The target is a bacterial fimbrial protein, possibly a single domain of it. The binder, a nanobody of 112 residues, meets it at a site made of loops.

Target sequence: SLEAVNFSIGIKECPEGINKVSYLLTPNTEIVDGARSVVALDAASSAKGVGLQLLDESANPVALNKTIVFDGYDKAGGDFNIPLKAAYHQTAAVIEPGTANSSVTVVMSYE

Starting nanobody: EVQLVESGGGLVQAGGSLRLSCVASGITISNDYMAWYRQPPGNERDWVATINPTKTYYADSVKGRFTVSRDNAKNTLYLQMNSLEPEDTATYYCWDQDSQIWGQGTLVTVSS

Modelled complex:
Amino acid sequence: SLEAVNFSIGIKECPEGINKVSYLLTPNTEIVDGARSVVALDAASSAKGVGLQLLDESANPVALNKTIVFDGYDKAGGDFNIPLKAAYHQTAAVIEPGTANSSVTVVMSYE
Amino acid sequence: EVQLVESGGGLVQAGGSLRLSCVASGITISNDYMAWYRQPPGNERDWVATINPTKTYYADSVKGRFTVSRDNAKNTLYLQMNSLEPEDTATYYCWDQDSQIWGQGTLVTVSS
Repeated sequence: SLEAVNFSIGIKECPEGINKVSYLLTPNTEIVDGARSVVALDAASSAKGVGLQLLDESANPVALNKTIVFDGYDKAGGDFNIPLKAAYHQTAAVIEPGTANSSVTVVMSYE
Repeated sequence: EVQLVESGGGLVQAGGSLRLSCVASGITISNDYMAWYRQPPGNERDWVATINPTKTYYADSVKGRFTVSRDNAKNTLYLQMNSLEPEDTATYYCWDQDSQIWGQGTLVTVSS
């Protein structure tokens, strides 16, 4: 993969009494290398031979289509960020340059 | 309990063909994102092929030679391997995205 770009899922004003915060990453494009969490670019993209890889803060693949418990949650509530990374990942021997866009839906669960 | 069990590996001469099977139990694999991986001796596990509900994807090294498919009635994922080369020698693993489960693997040895 190329150098990863940091991003986060922000949670504001989480109320007291929530015991667990979890998230689910659902790709809006098809999965290419699922064990490495690599998804295809969207249909409008012109680049070829590259996909988008989703990583946690330690640069490990974040499982797609699986609910993940956020370990950094404090039961007292408040504001939180779930740190993640994204990187372009080569999927073919030859990369054709172009636009390279994809998207992932985040589903949050509060218990 | 979810299990994936691969079979169909063996010894084959270069240029030959094999069909691998991955039988799933504890889940129904229709419309699942599933994939084949392989681990050559002494190397890391490499991605080979993925089947999505509408599309298939292949590593460059296997395009045109390997075909991934599934039979929903038998709850089985297949990998048809043609024109085998010695560099295809590896343990082949089945992977299911939703359960995050690997099979135990089936060994393919391609002799020259």

The site comprises the target's Glu30 to Arg36, Ala63 to Lys66, and the region around Ala92. Numbering runs sequentially along each chain and follows no antibody scheme. All structures and binding effects here come from computation, not measurement. Each mutant is made from the running best, initially the starting nanobody, and compared with it.

## Mutant 1

Q: The binder's Tyr33 (CDR1) rests on target Ile31, and its Trp95 (CDR3) on target Gly34 and Ala35. Its Gln97 (CDR3) touches target Ile31 and Gly34 and hydrogen-bonds to the Leu64 backbone. Does Tyr33Ile/Trp95Met/Gln97Val lose predicted affinity?

A: Yes, a great deal, and no reliable pose emerges. Two aromatic side chains and an amide go at once, so no single mutation can be blamed.

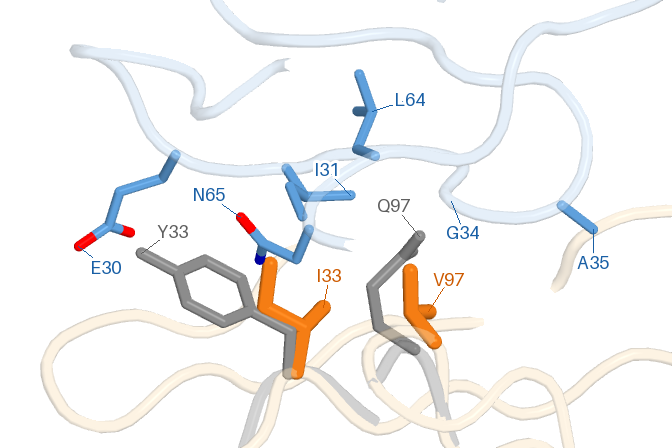
Gln97Val and Tyr33Ile near target Ile31, Gly34 and Leu64, with old side chains gray, new ones orange and target residues blue. Here and below, any dashes link polar atoms that lie close in one sampled model; the description keeps to bonds found in a majority of the models.

## Mutant 2

Q: Gln97Glu turns the amide that bonds to the target's Leu64 backbone into a carboxylate. What is the expected outcome relative to the running best?

A: Likely much impaired, with no dependable pose. Glutamate has nearly the same shape but cannot donate a hydrogen bond, which a backbone carbonyl would require.

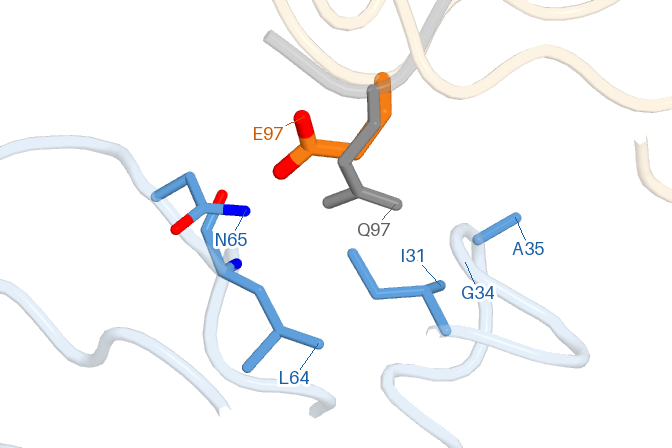
Gln97Glu beside target Ile31, Gly34 and Leu64.

## Mutant 3

Q: Trp95Val puts a small branched side chain where the indole covers target Gly34 and Ala35. Would it be preferred over the running best?

A: No, the running best is predicted to bind far better, and the mutant cannot be placed with confidence. These tiny target residues probably leave a shallow surface that a broad ring can cover and valine cannot.

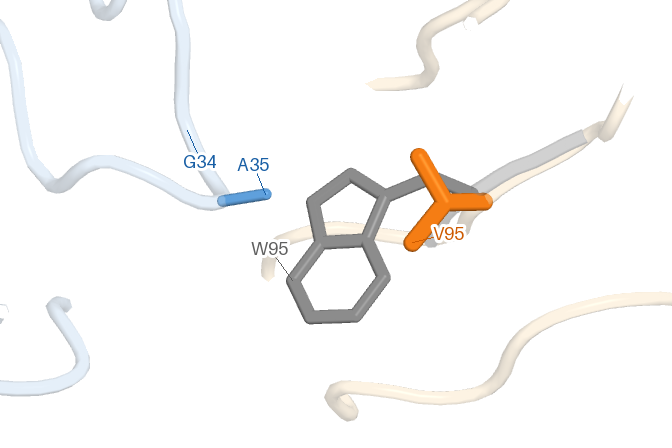
Trp95Val beside target Gly34 and Ala35.

## Mutant 4

Q: Tyr33Gly removes the CDR1 ring that leans on target Ile31. Keep, cut, or indifferent?

A: Indifferent; predicted binding is about flat, and the starting design stays. Gly33 makes no lasting contact, and the binder's Gln97 loses touch with target Gly34. The ring apparently contributes little.

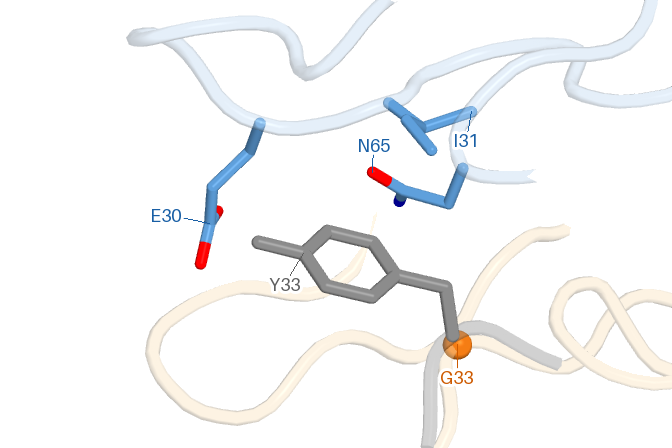
Tyr33Gly near target Glu30, Ile31 and Asn65.

## Mutant 5

Q: The binder's Tyr57 (CDR2) lies against target Glu30 and Val32. Does Tyr57Leu lose affinity in the model?

A: No, it gains predicted affinity and becomes the running best. Leu57 touches only target Val32. The binder's Asn52 gains a hydrogen bond to target Glu30, while its Gln97 leaves target Gly34. A compact aliphatic group may fit the valine better and let CDR2 settle around the glutamate.

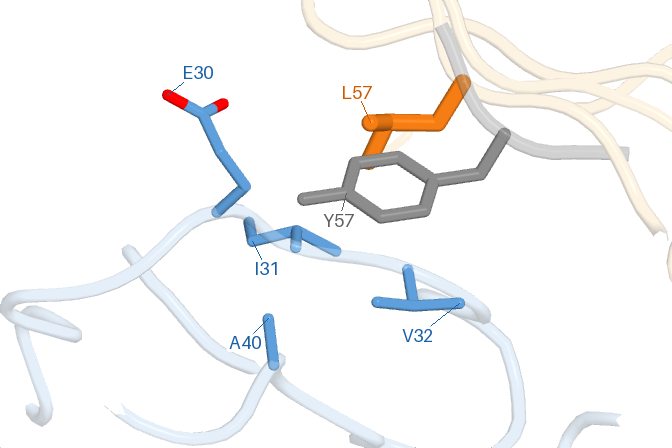
Tyr57Leu beside target Glu30 and Val32.

## Mutant 6

Q: Gln97Thr swaps the amide that bonds to the target's Leu64 backbone for a short, branched alcohol. How is it expected to compare with the running best?

A: Likely far weaker, without a trustworthy pose. A hydroxyl can donate a hydrogen bond, but this one may sit too close to the binder's main chain to reach.

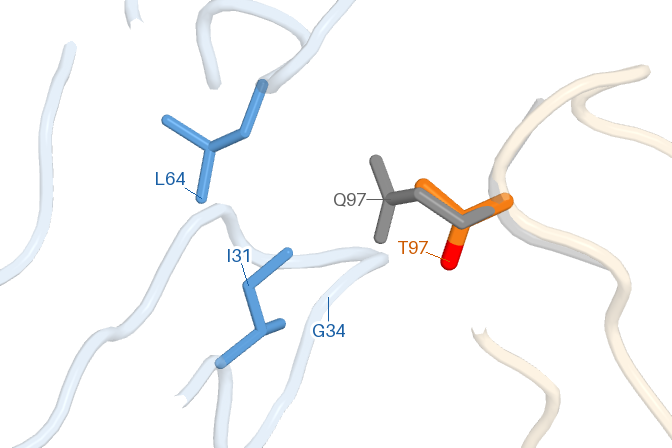
Gln97Thr near target Ile31, Gly34 and Leu64.

## Mutant 7

Q: Trp95Met offers target Gly34 and Ala35 a long, flexible hydrophobe in place of the indole. Would it be favored over the running best?

A: No, predicted binding is far worse, and no convincing pose is found. Taken with valine, this suggests that hydrophobicity is not enough and that the broad, rigid ring matters.

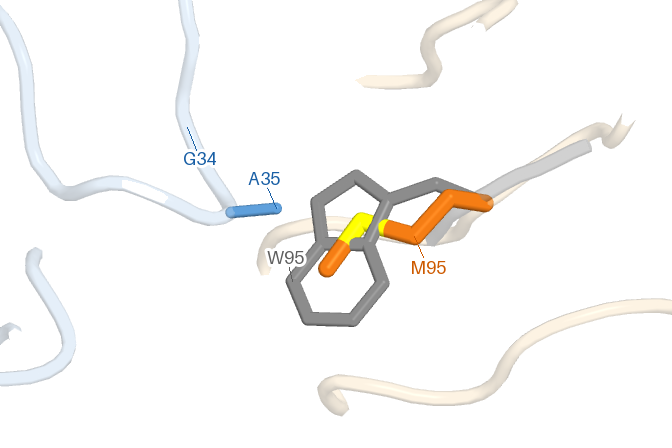
Trp95Met beside target Gly34 and Ala35.

## Mutant 8

Q: Tyr33Asn replaces the ring on target Ile31 with a small amide. What is the call: keep, cut, or indifferent?

A: Indifferent; computed binding hardly moves, so Tyr33 stays. Asn33 still touches target Ile31. As with glycine, the position seems not to need an aromatic.

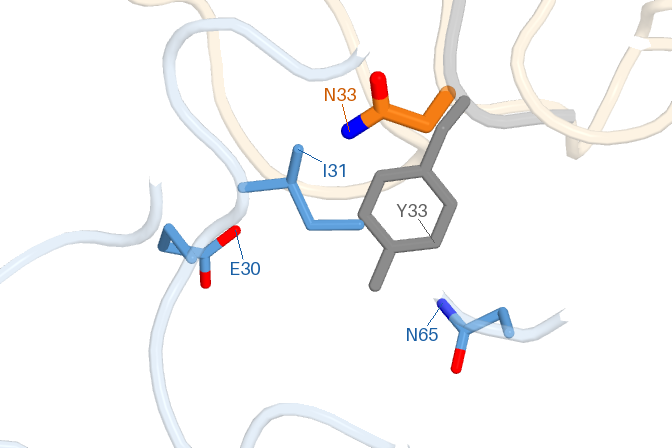
Tyr33Asn near target Glu30, Ile31 and Asn65.

## Mutant 9

Q: Gln97Asn shortens by one carbon the side chain that bonds to the target's Leu64 backbone. Is affinity predicted to drop?

A: No, it is predicted to rise, and this becomes the running best. Asn97 keeps the bond, and the binder's Asp98 adds one from its backbone to target Lys66. The binder's Lys55 forms a salt bridge with target Glu30, which Leu57 now touches too. The shorter amide may draw CDR3 closer while preserving the donor group.

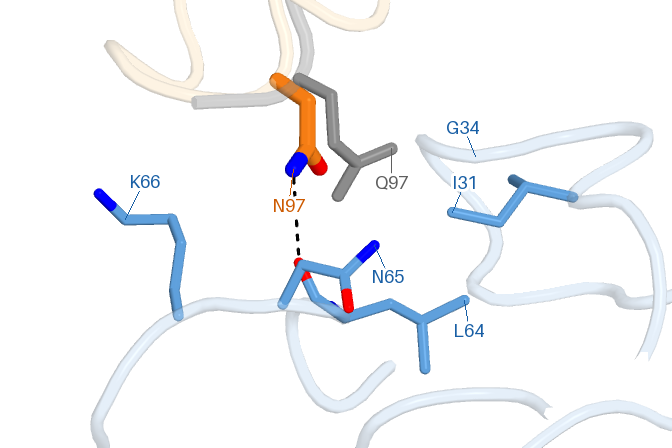
Gln97Asn near target Leu64, Asn65 and Lys66.

## Mutant 10

Q: The binder's Thr50 (CDR2) bonds to the target's Val32 backbone, Trp95 covers target Gly34 and Ala35, and the Asp98 backbone (CDR3) bonds to target Lys66. What outcome is expected for Thr50Ile/Trp95Leu/Asp98Tyr?

A: Likely much poorer binding, with no reliable pose. Losing Trp95 could be enough, given the earlier mutants, but the three effects cannot be separated.

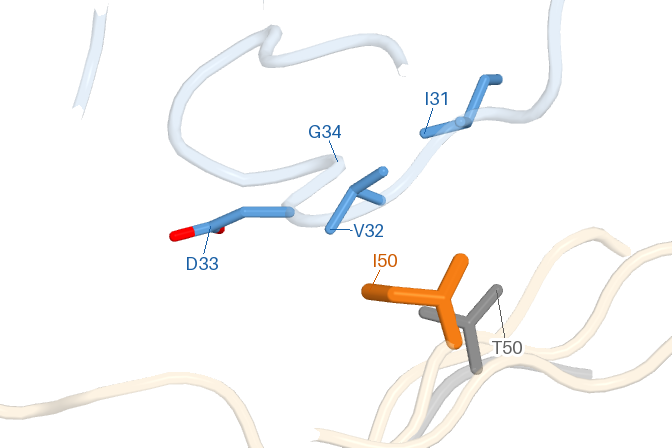
Thr50Ile near target Ile31, Val32 and Asp33.

## Mutant 11

Q: Tyr33Arg brings a long, positive side chain to the spot that touches target Ile31. Would it be preferred over the running best?

A: No, the running best is expected to bind far better, and the mutant's placement is uncertain. Since glycine and asparagine are tolerated, the likely trouble is fitting arginine's length and charge beside a nonpolar residue.

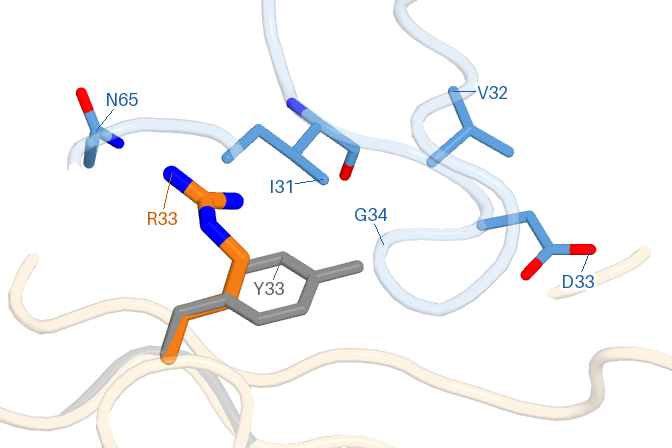
Tyr33Arg near target Ile31, Asp33 and Asn65.

## Mutant 12

Q: Ser30Leu/Thr56Asn/Ser99Gly changes one binder residue in each CDR, none in steady contact with the target. Keep, cut, or indifferent?

A: Keep; predicted binding improves, making this the running best. The new residues make no steady contact either. The binder's Asn52 gains contact with target Glu30 and a bond to the Ile31 backbone. Its Thr54 bonds to target Glu30, while Lys55 loses its salt bridge. The effect is presumably indirect, perhaps through loop shape, and cannot be assigned to one mutation.

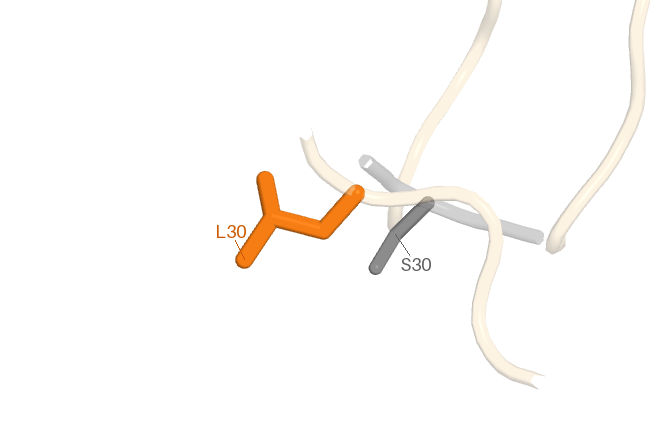
Ser30Leu, with no target residue close enough to be drawn.

## Mutant 13

Q: The binder's Thr54 (CDR2) hydrogen-bonds to target Glu30. Does Thr54Lys cost predicted affinity?

A: No, modelled affinity is about the same, and the running best stands. Lys54 makes no lasting contact despite the opposite charge nearby. The threonine's bond seems dispensable, perhaps because other CDR2 residues also meet the glutamate.

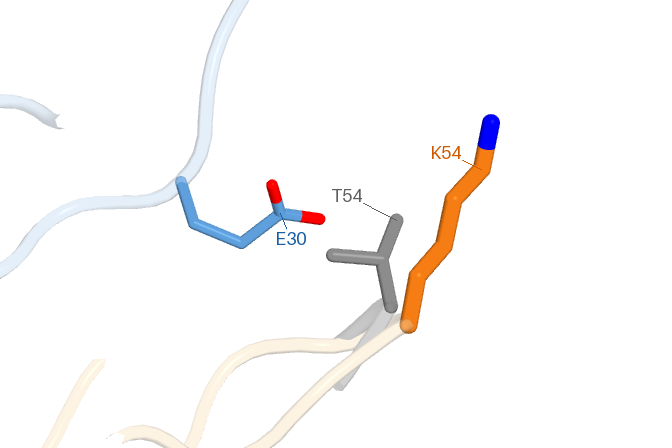
Thr54Lys near target Glu30.

## Mutant 14

Q: The binder's Thr50 touches target Ile31 and bonds to the Val32 backbone, while its Thr54 and Lys55 (CDR2) meet target Glu30. How is Thr50Val/Thr54Asn/Lys55Arg expected to compare with the running best?

A: Likely comparable, so it is not carried forward. Val50 only grazes target Ile31 and Val32, Asn54 makes no steady contact, and Arg55 forms a salt bridge with target Glu30. The binder's Trp47 loses its bond to the target's Val32 backbone, while Tyr33 leaves target Asn65 and bonds to the Val32 and Gly34 backbones. Gains and losses may cancel.

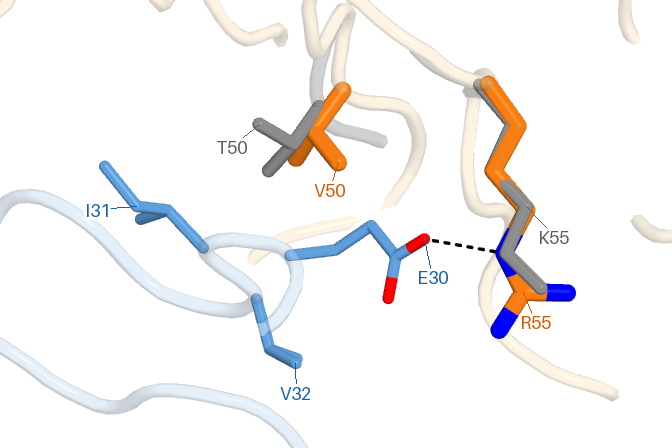
Thr50Val and Lys55Arg near target Glu30, Ile31 and Val32.

## Mutant 15

Q: The binder's Asp98 bonds to target Lys66 through its own backbone. Would Asp98Trp be favored over the running best?

A: No, it is predicted to bind far worse and has no dependable pose. A backbone bond alone does not explain this. The indole may crowd the loop, or the acid may be useful near the lysine's positive charge.

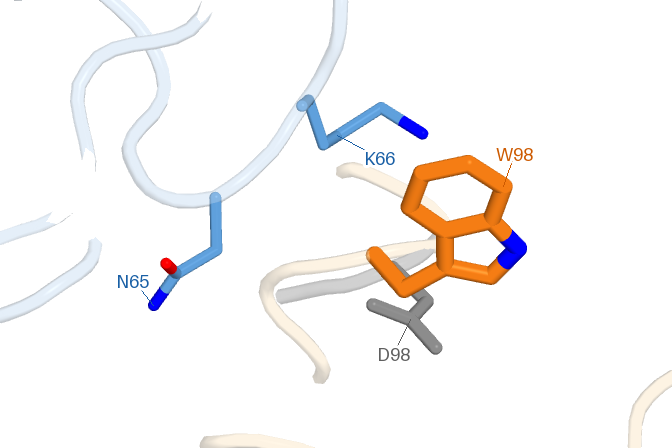
Asp98Trp near target Asn65 and Lys66.

## Mutant 16

Q: The binder's Asn52, Thr54 and Leu57 in CDR2 all meet target Glu30; Asn52 also bonds to the target's Ile31 backbone, and Leu57 touches its Val32. Is Asn52Arg/Thr54Lys/Leu57Gly a keep, a cut, or indifferent?

A: Cut; predicted binding worsens sharply. Arg52 retains the asparagine's contacts, Lys54 only brushes target Glu30, Gly57 makes no steady contact, and Lys55 loses the glutamate. Thr54Lys alone is neutral, which points to the other two mutations or the combination. The lost leucine packing is a plausible cause.

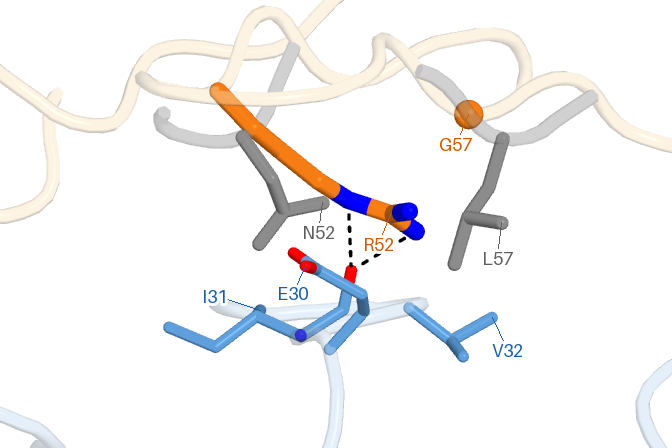
Asn52Arg and Leu57Gly near target Glu30, Ile31 and Val32.

## Mutant 17

Q: The binder's Leu57 rests on target Glu30 and Val32. Does Leu57Phe lose computed affinity?

A: Yes, predicted affinity falls, and leucine stays. Phe57 keeps both contacts and reaches target Ala40. The binder's Thr50 gains contact with target Val32 and its Asp60 bonds to the Ala93 backbone, while Tyr33 leaves target Asn65. The added contacts do not explain the loss, but as with tyrosine, a ring may fit less well here.

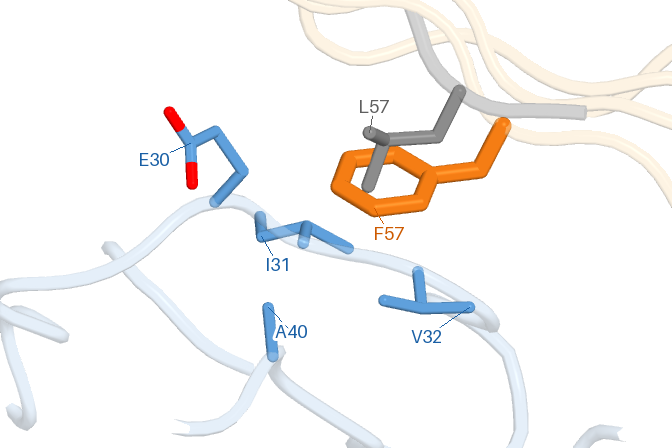
Leu57Phe near target Glu30, Val32 and Ala40.

## Mutant 18

Q: Asn52Leu/Thr54His/Leu57Val changes the same CDR2 trio that surrounds target Glu30, bonds to the Ile31 backbone and touches Val32. What is the expected result against the running best?

A: Likely severely impaired. Leu52 only skims target Glu30 and Ile31, His54 makes no lasting contact, and Val57 reaches target Glu30 but not Val32. The binder's Lys55 regains its salt bridge, apparently too little to offset the lost hydrogen bonds and packing. No one mutation is isolated.

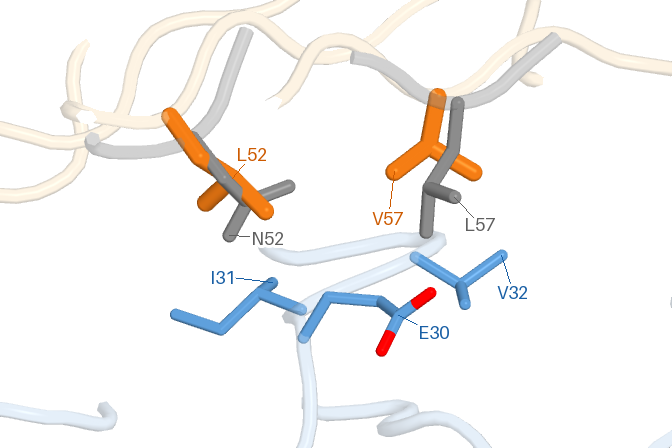
Leu57Val and Asn52Leu near target Glu30, Ile31 and Val32.

## Mutant 19

Q: Asn97Ser puts a short hydroxyl in place of the amide that bonds to the target's Leu64 backbone. Would it be preferred over the running best?

A: No, the running best is predicted to bind far better, and the mutant has no reliable pose. Serine, like threonine, probably lacks the reach or geometry of an amide.

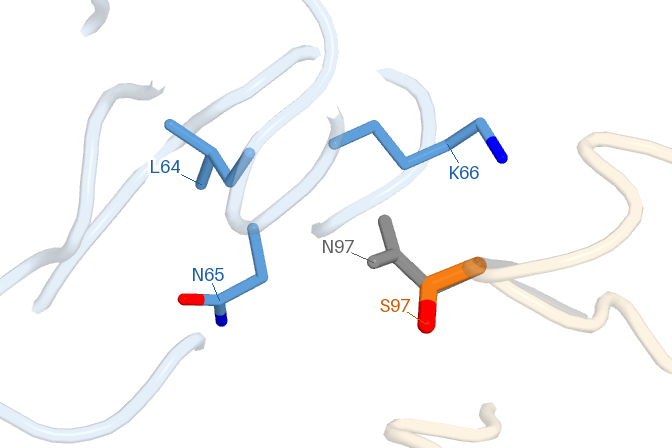
Asn97Ser near target Leu64, Asn65 and Lys66.

## The resulting design

The best design overall is mutant 12, which carries Ser30Leu/Thr56Asn/Tyr57Leu/Gln97Asn/Ser99Gly. It is predicted to bind far better than the starting nanobody, with a confidently modelled interface.

Final nanobody: EVQLVESGGGLVQAGGSLRLSCVASGITILNDYMAWYRQPPGNERDWVATINPTKNLYADSVKGRFTVSRDNAKNTLYLQMNSLEPEDTATYYCWDNDGQIWGQGTLVTVSS

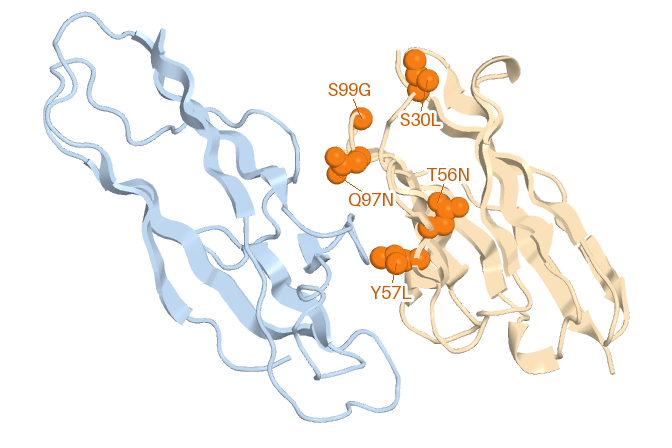
The whole final complex, with the target pale blue, the binder pale orange and the side chains that differ from the start as orange spheres.

## What this target wants

The predictions favor a binder that covers small target residues and hydrogen-bonds to exposed loop backbone. In CDR3, they favor tryptophan at 95 over target Gly34 and Ala35, and a neutral amide at 97 for the Leu64 backbone, with asparagine ahead of glutamine. Aspartate at 98, beside target Lys66, is worth retaining.

In CDR2, they favor leucine at 57 against target Val32. Asn52 is best kept for the target's Ile31 backbone, though it is never changed alone, while position 54 is more forgiving. The framework's Tyr37, Arg45, Trp47 and Trp102 line the target from Val32 to Arg36, but their importance is untested. Residues outside the interface can also help.

The predictions argue against smaller aliphatic residues at 95, an acid or short alcohol at 97, tryptophan at 98, and aromatic rings at 57. Position 33 accepts small residues but not arginine. Adding positive charge around target Glu30 brings no predicted gain in any combination tried.